# A nanobody against the curlin subunit CsgB

A lone tryptophan marks one edge of this site on CsgB, a curlin subunit from Photobacterium. It sits in a loop beside strands that display tyrosines, aspartates and lysines.

Target sequence, possibly a single domain: MKKLSLLISAALVSTSAAATGYYTDNKSDVKIKKNSDGNHVSVYQQSPGNYKGNKSKVYIKYGSDYNDVDVSQYGKKNRSGVYINHNSDHNYVTVNQKGYRNKSRVNIGYYADYNDVDVYQKGAYNYSSVSIKAGDWNSAYVKQYGHGNYSDIDILGENADYNDVTVKQLGDYSKSTVLIDDYYNGPTKYNTVFVKQSNNDYSNVEITNGSSYNTVYVTQY

Starting nanobody: QLQLVESGGGLVQAGGSLRLSCTASGRSKAMGWFRQGPGKEREFVARILWRNGNTYYADSVKGRFTISRDNAKNTLYLQMNSLKSEDTAVYYCAASSHTAFTDEDDFDSWGKGTRVTVSS

Backbone model:
Amino acid sequence: MKKLSLLISAALVSTSAAATGYYTDNKSDVKIKKNSDGNHVSVYQQSPGNYKGNKSKVYIKYGSDYNDVDVSQYGKKNRSGVYINHNSDHNYVTVNQKGYRNKSRVNIGYYADYNDVDVYQKGAYNYSSVSIKAGDWNSAYVKQYGHGNYSDIDILGENADYNDVTVKQLGDYSKSTVLIDDYYNGPTKYNTVFVKQSNNDYSNVEITNGSSYNTVYVTQY
Amino acid sequence: QLQLVESGGGLVQAGGSLRLSCTASGRSKAMGWFRQGPGKEREFVARILWRNGNTYYADSVKGRFTISRDNAKNTLYLQMNSLKSEDTAVYYCAASSHTAFTDEDDFDSWGKGTRVTVSS
């Protein structure tokens, strides 16, 4: 009997309609391999029962320990991939997708430790990519409401640490790219980037090569 | 939802200091302080990201207020120095289950507030 233990995040307060239906068609693939210890993964998927379920992949591999990944998908054909590999430890990743054909990719790798990534997508056809390679103690937050928004955050290099990136796309068809990269081991630390966009906006922010303690605000409306 | 309990408010003369505390019932990714003065809208004061310690302050308090945290006690602090009459407000502790910046709607748990009155 499964009266389904709706083990419940606060986000379920609004679901007065039945969460189940025939042929919900969700797919989840969780792989923890190659000496990866102490990791915690939670995947929650809810679709309206029309053969158009959500897909989630969470791969933690190659000596990546004590990572915490939480993926929640509500709606149809949302896709999420979270990849933590190559000795990347103590990273927290949250992906929350609500709607239709939203896509999220999070890559954390190459001794990237103590990083936080939050992706929140509500609407349709939103795309987010967050990559953190080799850097430590970084924070990335992507919030996409609406349709067709594109966000790409890259924090790269062993000396790209303690950087804080926020991208909010609150309308439709906006594009944001953020690059923080230590190029040639230049310390690229303690930078704060905030991007807030409305409709059909474009923003590119690059902080590289030994550039630290910078604050960038981009507000487009 | 976290339960957040503020303490440390009170009456203080201009130029004085107070320290506010906020104890959380669990962990969050970001915590901060907001305040609402008489007849005004609630406004951002300061925020700290819990794991990396990165802080951000409203311009009106920069240099006078310091936000900090004690991870072991799940407790947030606001040290307020060089207080001015304009700092009179109810101060609210806020927390977020994701990273947050300055927008009130990024914070999903709120305390009931503690009153600070700065007399001239």
């Amino acid at each position: 009997m499964k009266k389904l233990s709706l083990l419940i995040s606060a986000a379920l307060v609004s679901t007065s309609a039945a969460a189940t239906g025939y042929y919900t068609d969700n797919k989840s693939d969780v792989k923890i391999k190659k000496n990866s210890d102490g990791n915690h993964v939670s995947v929650y998927q809810q679709s309206p029962g029309n053969y158009k379920g959500n897909k989630s992949k969470v791969y933690i591999k190659y000596g990546s320990d004590y990572n915490d990944v939480d993926v929640s998908q509500y709606g149809k054909k949302n896709r999420s991939g979270v990849y933590i590999n190559h000795n990347s430890d103590h990273n927290y990743v949250t992906v929350n997708q609500k709607g239709y054909r939203n896509k999220s990719r999070v890559n954390i790798g190459y001794y990237a430790d103590y990083n936080d990534v939050d992706v929140y997508q509500k609407g349709a056809y939103n795309y987010s990519s967050v990559s953190i390679k080799a850097g430590d103690w970084n924070s990335a937050y992507v919030k996409q409401y609406g349709h067709g928004n594109y966000s790409d955050i890259d924090i790269l290099g062993e000396n790209a640490d303690y950087n804080d990136v926020t991208v909010k796309q609150l309308g439709d068809y906006s594009k944001s790219t953020v690059l923080i990269d230590d190029y040639y081991n230049g310390p690229t630390k303690y930078n704060t980037v905030f991007v807030k966009q409305s409709n059909n906006d474009y923003s590119n922010v690059e902080i590289t090569n030994g550039s630290s303690y910078n604050t960038v605000y981009v507000t487009q409306y | 939802q976290l339960q957040l309990v503020e303490s440390g408010g009170g009456l203080v003369q201009a130029g004085g200091s107070l320290r506010l505390s906020c104890t959380a019932s669990g962990r969050s990714k970001a915590m901060g302080w907001f305040r609402q003065g008489p007849g005004k809208e609630r406004e951002f004061v300061a925020r700290i990201l819990w794991r990396n310690g990165n802080t951000y302050y409203a311009d009106s308090v920069k240099g006078r207020f310091t936000i900090s945290r004690d991870n072991a006690k799940n407790t947030l602090y606001l040290q307020m120095n060089s207080l001015k009459s304009e700092d009179t407000a109810v101060y609210y502790c806020a927390a977020s289950s994701h990273t947050a910046f300055t927008d009130e709607d990024d914070f999903d748990s709120w305390g009931k507030g503690t009153r600070v009155t700065v007399s001239s």

Every structure and outcome here reflects how a predictive model sees the interface, and none comes from an experiment. Numbering runs sequentially along each chain rather than by an antibody scheme. Each variant is made from, and compared with, the best design so far, called the template.

## The binder's CDR2 and CDR3 loops

What follows from changing R to T at position 51 in CDR2, along with D to M at 103 and D to E at 105 in CDR3?

A large predicted loss follows, with no reliable pose. In the template, binder R51 forms a salt bridge with target D116, lies against Y92 and Y114, and hydrogen-bonds to the backbone of H90. Binder D103 pairs with target K168 and K196, while D105 only grazes K168. Removing the salt bridges is a likely cause, though the mutations cannot be judged separately.

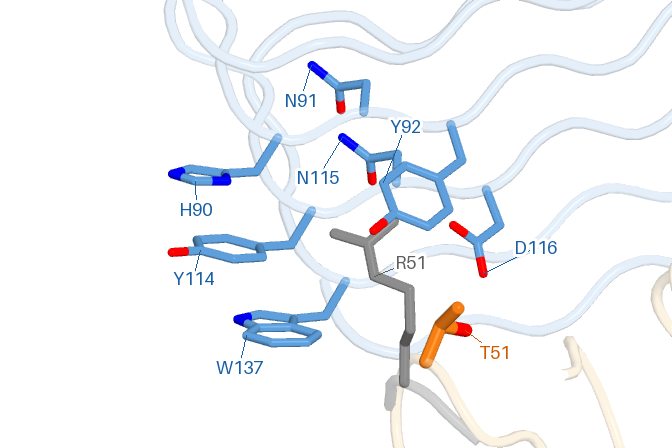
R to T at 51 is overlaid on the template pose, with the old side chain gray, the new one orange, and target residues including Y92, Y114 and D116 blue. These views use one predicted model apiece and draw its polar contacts as dashes; only those that persist from model to model count as bonds in the text.

How does T to Y at position 99 in CDR3 fare?

It is disfavored by the calculation. Binder T99 rests on target Y141 and hydrogen-bonds through its backbone to D118. Tyrosine keeps Y141 and adds S139 and a hydrogen bond to T166, but the backbone bond disappears, as does the contact of binder R51 with target Y114. The bulky ring may shift the binder out of position.

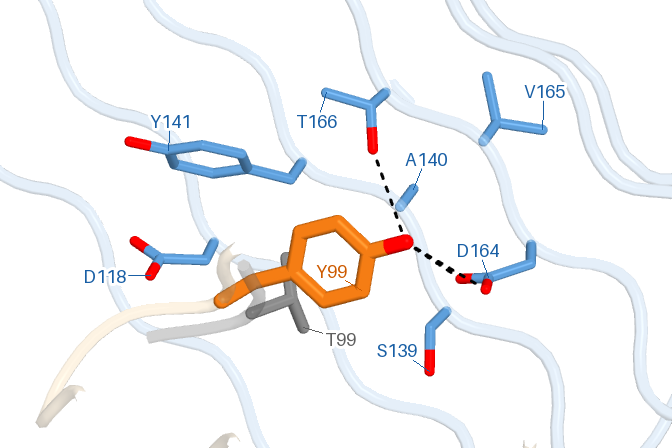
T to Y at 99 is shown near target D118, S139, Y141 and T166.

What does R to K at position 51 do?

It is predicted to diminish binding sharply, and the binder cannot be placed with confidence. Lysine keeps the positive charge, so charge alone seems insufficient. Arginine's flat guanidinium group can lie against tyrosines while donating several hydrogen bonds, a combination lysine cannot match.

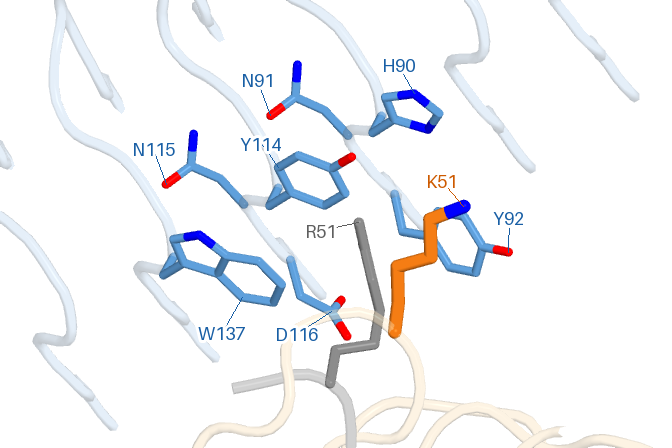
R to K at 51 appears among target H90, Y92, Y114 and D116.

What about N to Y at position 54 in CDR2?

This mutation is strongly disfavored by the calculation, leaving the pose uncertain. Binder N54 hydrogen-bonds to the backbone of target Y162. A short amide suits such a close approach, where a large ring probably lacks room.

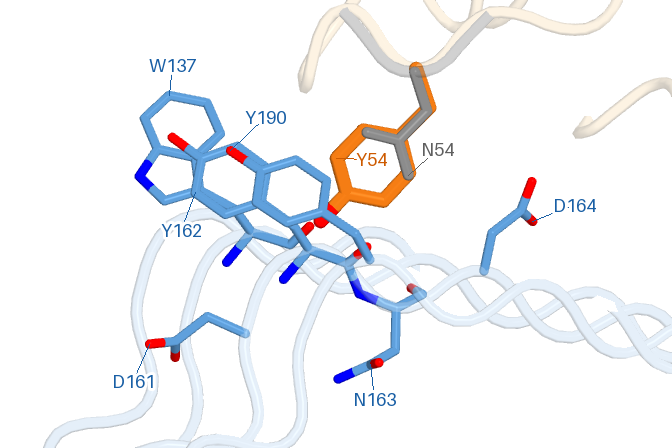
N to Y at 54 is overlaid on the template pose near target W137, Y162 and D164.

How is Y to R at position 56, at the far end of CDR2, judged?

It is predicted to be very harmful, and no convincing complex emerges. Binder Y56 lies against target Y217 and hydrogen-bonds to it. Arginine gives up that aromatic pairing and adds a charge that may be poorly accommodated there.

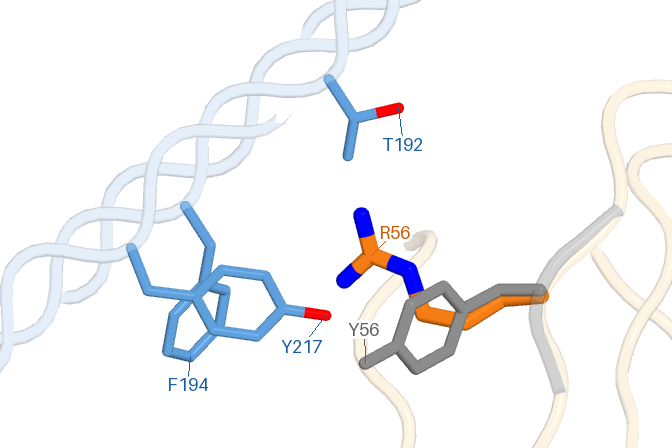
Y to R at 56 is overlaid on the template pose near target T192, F194 and Y217.

## Across the target's strands

What happens when CDR3 takes H to V at position 98, F to Y at 101 and D to Y at 106?

The predicted loss is large, with no dependable pose. In the template, H98 contacts target D118 and Y141, F101 nestles against T192, F194 and Y217, and D106 pairs with K143 and K168. Losing the acid or putting a hydroxyl into a largely nonpolar contact could each be costly, but this variant isolates neither.

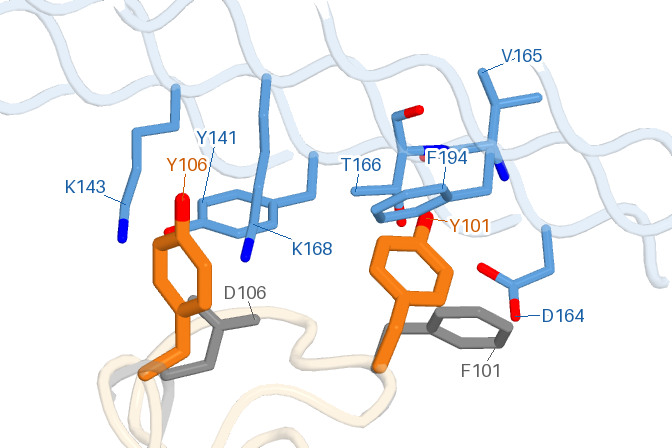
F to Y at 101 and D to Y at 106 are overlaid on the template pose near target K143, K168 and F194.

And H to A at position 98, with T to D at 99 and F to Y at 101?

The calculation heavily disfavors this set too, and settles on no clear placement. Alanine offers less surface to target Y141, while an aspartate at 99 may be repelled by target D118. Tyrosine at 101 is shared with the previous variant, which makes it a suspect without proving it responsible.

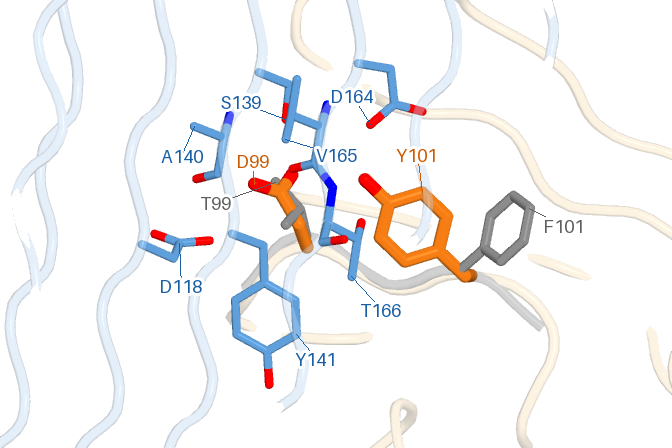
T to D at 99 and F to Y at 101 are overlaid on the template pose near target D118, Y141 and T166.

What is the effect of R to W at position 51?

Predicted binding falls steeply, and the pose becomes unreliable. Tryptophan offers a flat surface for target Y92 and Y114, but it is bulkier and cannot form a salt bridge with D116. Flatness alone appears insufficient as well.

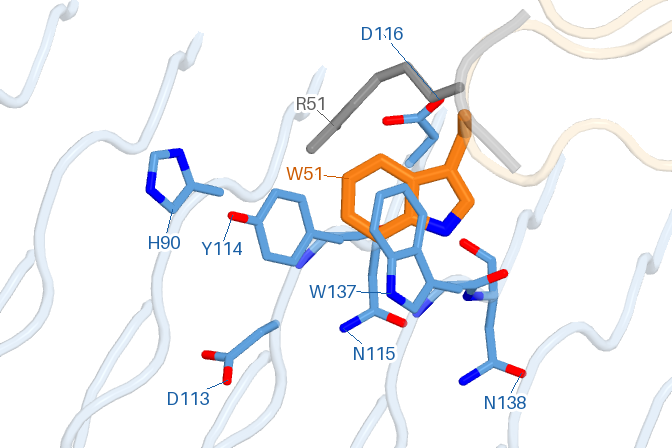
R to W at 51 is overlaid on the template pose near target Y114, D116 and W137.

How do R to G at position 27 in CDR1, Y to I at 56 and H to V at 98 fare together?

They bring a predicted gain, and all three enter the template. Binder V98 keeps the contacts with target D118 and Y141 and adds Y120. Nearby, binder T99 gains packing against target D116 and S139, and binder D106 gains a hydrogen bond to Y141. G27 gives up only a glancing contact with target Y92, while I56 loses the hydrogen bond to Y217 and merely brushes that ring and T192.

A compact valine may let CDR3 sit closer, although the credit belongs to the set. Its presence here also suggests that the earlier loss involving V98 owes more to the mutations at 101 and 106.

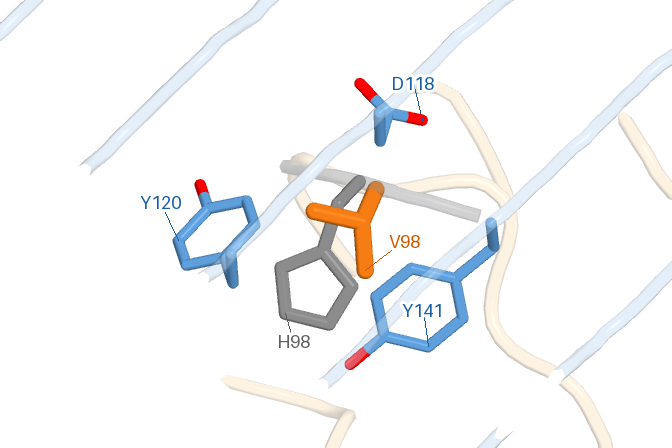
H to V at 98 is shown with target D118, Y120 and Y141.

## The base of CDR3

What comes of D to T at position 108?

It is predicted to be helpful and is carried forward. Neither residue makes lasting contact with the target, so the contacts do not explain the gain.

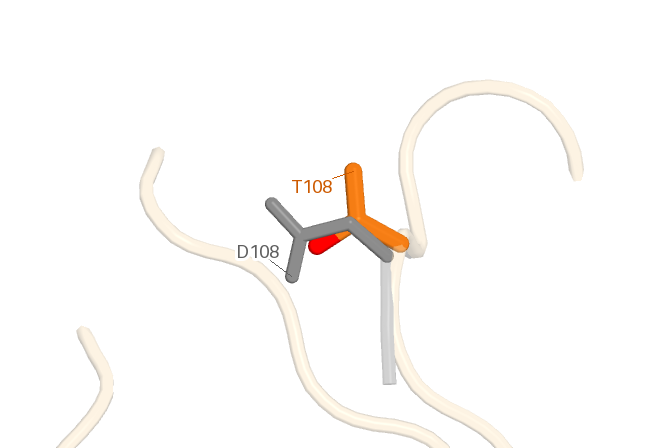
D to T at 108 is shown with no target residue close enough to draw.

## The target's aspartates, lysines and aromatic rings

How does the template respond to R to Y at position 51?

The result is a large predicted loss, without a trustworthy pose. Tyrosine can stack and donate a hydrogen bond, but it presumably cannot replace the charge pairing with target D116.

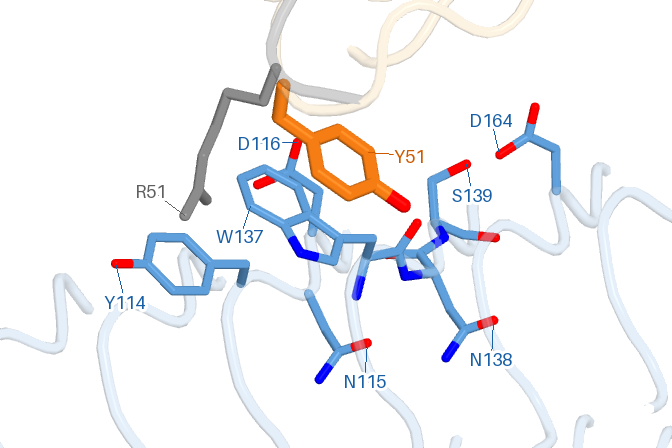
R to Y at 51 is overlaid on the template pose near target Y114, D116 and W137.

What about F to L at position 101, D to E at 103 and D to F at 106?

Together they are predicted to diminish binding greatly, and the placement is unresolved. Leucine removes the ring facing target F194 and Y217, and glutamate lengthens the acid that meets K168 and K196. Phenylalanine at 106 can keep neither the salt bridges to target K143 and K168 nor a side-chain hydrogen bond to Y141. That is the most drastic change chemically, but any of the three may contribute.

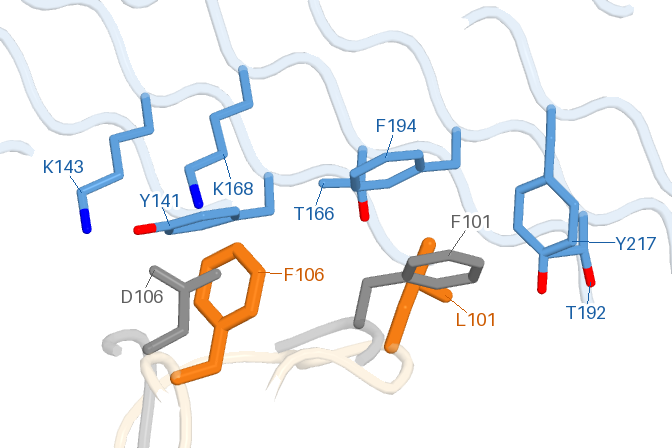
D to F at 106 and F to L at 101 appear near target K143, K168, F194 and Y217.

What does R to D at position 51 yield?

It is strongly disfavored by the calculation, which finds no firm pose. Reversing the charge puts an acid where arginine meets target D116, probably turning attraction into repulsion.

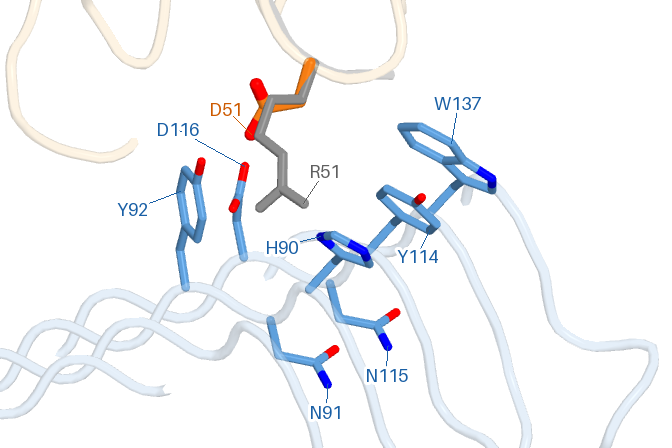
R to D at 51 is overlaid on the template pose near target Y92, Y114 and D116.

How does V to Y at position 98 compare with the template?

It is predicted to be harmful. Tyrosine contacts target D118 and Y141, as valine does, but binder T99 loses its packing against D116 and S139. Binder K29 gains a hydrogen bond to target T94, and binder R47 a salt bridge to D164, apparently without compensating. The larger ring may prop its neighbor away from the strands.

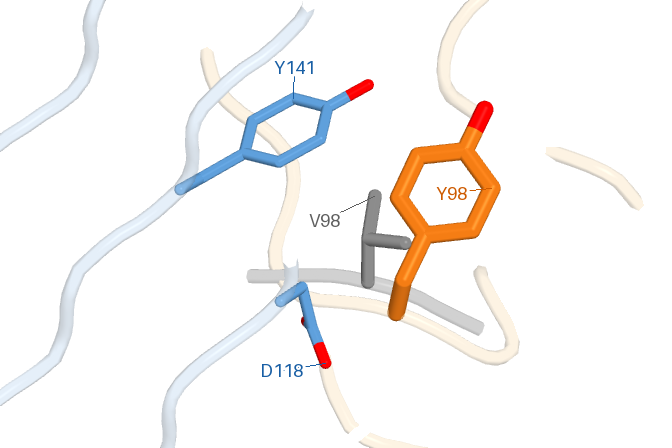
V to Y at 98 is shown with target D118 and Y141.

What results from K to R at position 29 in CDR1, R to K at 51 and F to I at 101?

The predicted loss is severe, and the binder has no credible placement. In the template, K29 lies against target D118 and forms a salt bridge with it, which arginine could in principle keep. Isoleucine removes the aromatic contact with target F194 and Y217. Lysine at 51, strongly disfavored alone in the starting design, may be enough to explain the result.

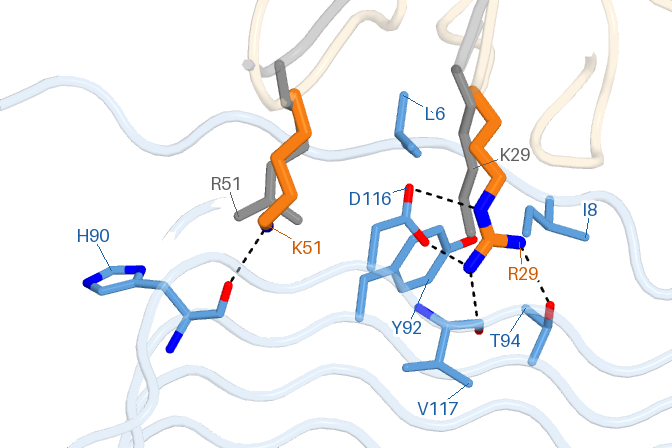
K to R at 29 and R to K at 51 appear near target H90, Y92, T94 and D116.

And R to L at position 47, at the start of CDR2, with R to L at 51 and T to V at 99?

This set is predicted to be very harmful, again leaving the pose in doubt. Binder R47 only skims target D164 in this template, and valine at 99 could retain the backbone bond to D118. Leucine at 51, which has no polar group for target D116 or H90, is the likeliest cause.

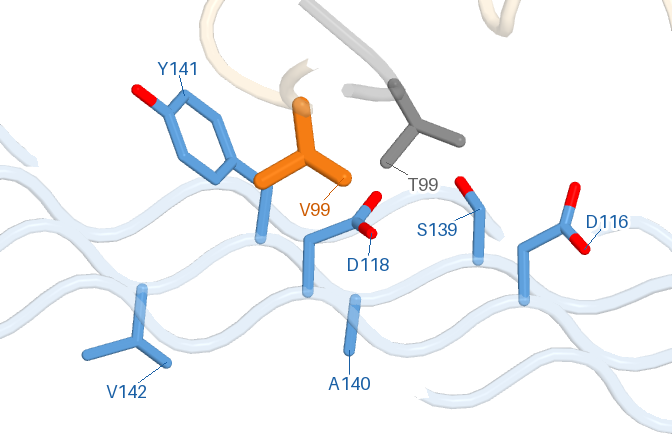
T to V at 99 is overlaid on the template pose near target D116, D118 and S139.

## The edge of the site near Y217

What does I to Y at position 56 do?

It is predicted to boost binding, so the starting tyrosine returns to the template. I56 only brushes target T192 and Y217, and Y56 now only brushes T215, without regaining its hydrogen bond to Y217. These faint contacts leave the gain unexplained.

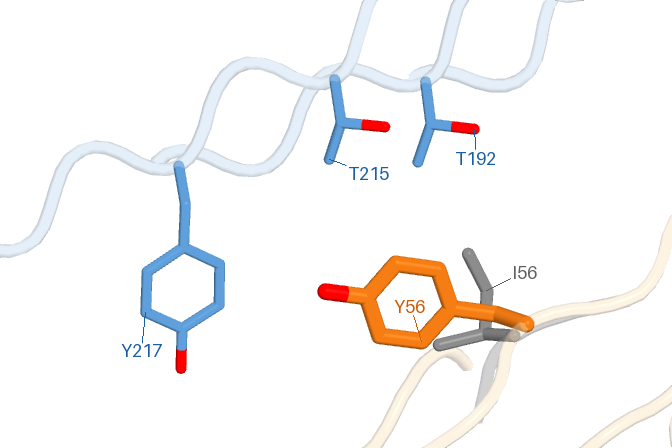
I to Y at 56 is shown near target T192, T215 and Y217.

## The whole interface

This last variant is the best design overall: QLQLVESGGGLVQAGGSLRLSCTASGGSKAMGWFRQGPGKEREFVARILWRNGNTYYADSVKGRFTISRDNAKNTLYLQMNSLKSEDTAVYYCAASSVTAFTDEDDFTSWGKGTRVTVSS

It differs from the start by R to G at 27, H to V at 98 and D to T at 108. The calculation strongly favors it over the start, with moderate confidence in its interface.

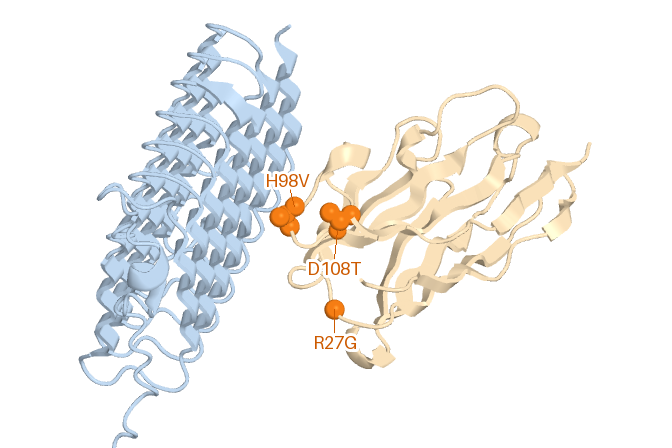
The final complex shows the target in pale blue and the binder in pale orange, with side chains that differ from the start as orange spheres.

In CDR2, the predictions favor arginine at 51, combining charge, flatness and hydrogen bonding against target D116, Y92, Y114 and H90. Asparagines at 52 and 54 bond to the backbones of target W137 and Y162 and to D164, although 52 is never varied. Tyrosine is preferred at 56.

Across the strands, they favor compact residues: valine at 98 against target D118, Y120 and Y141, and threonine at 99 with its backbone bond to D118. The favored design also pairs K29 with target D118, sets F101 against target F194 and Y217, and offers D103 and D106 to target K143, K168 and K196. These four binder positions are only mutated in combinations, so their individual importance is less certain.

The predictions argue against replacing R51, even with lysine, against a bulky tyrosine at 54, 98 or 99, and against arginine at 56.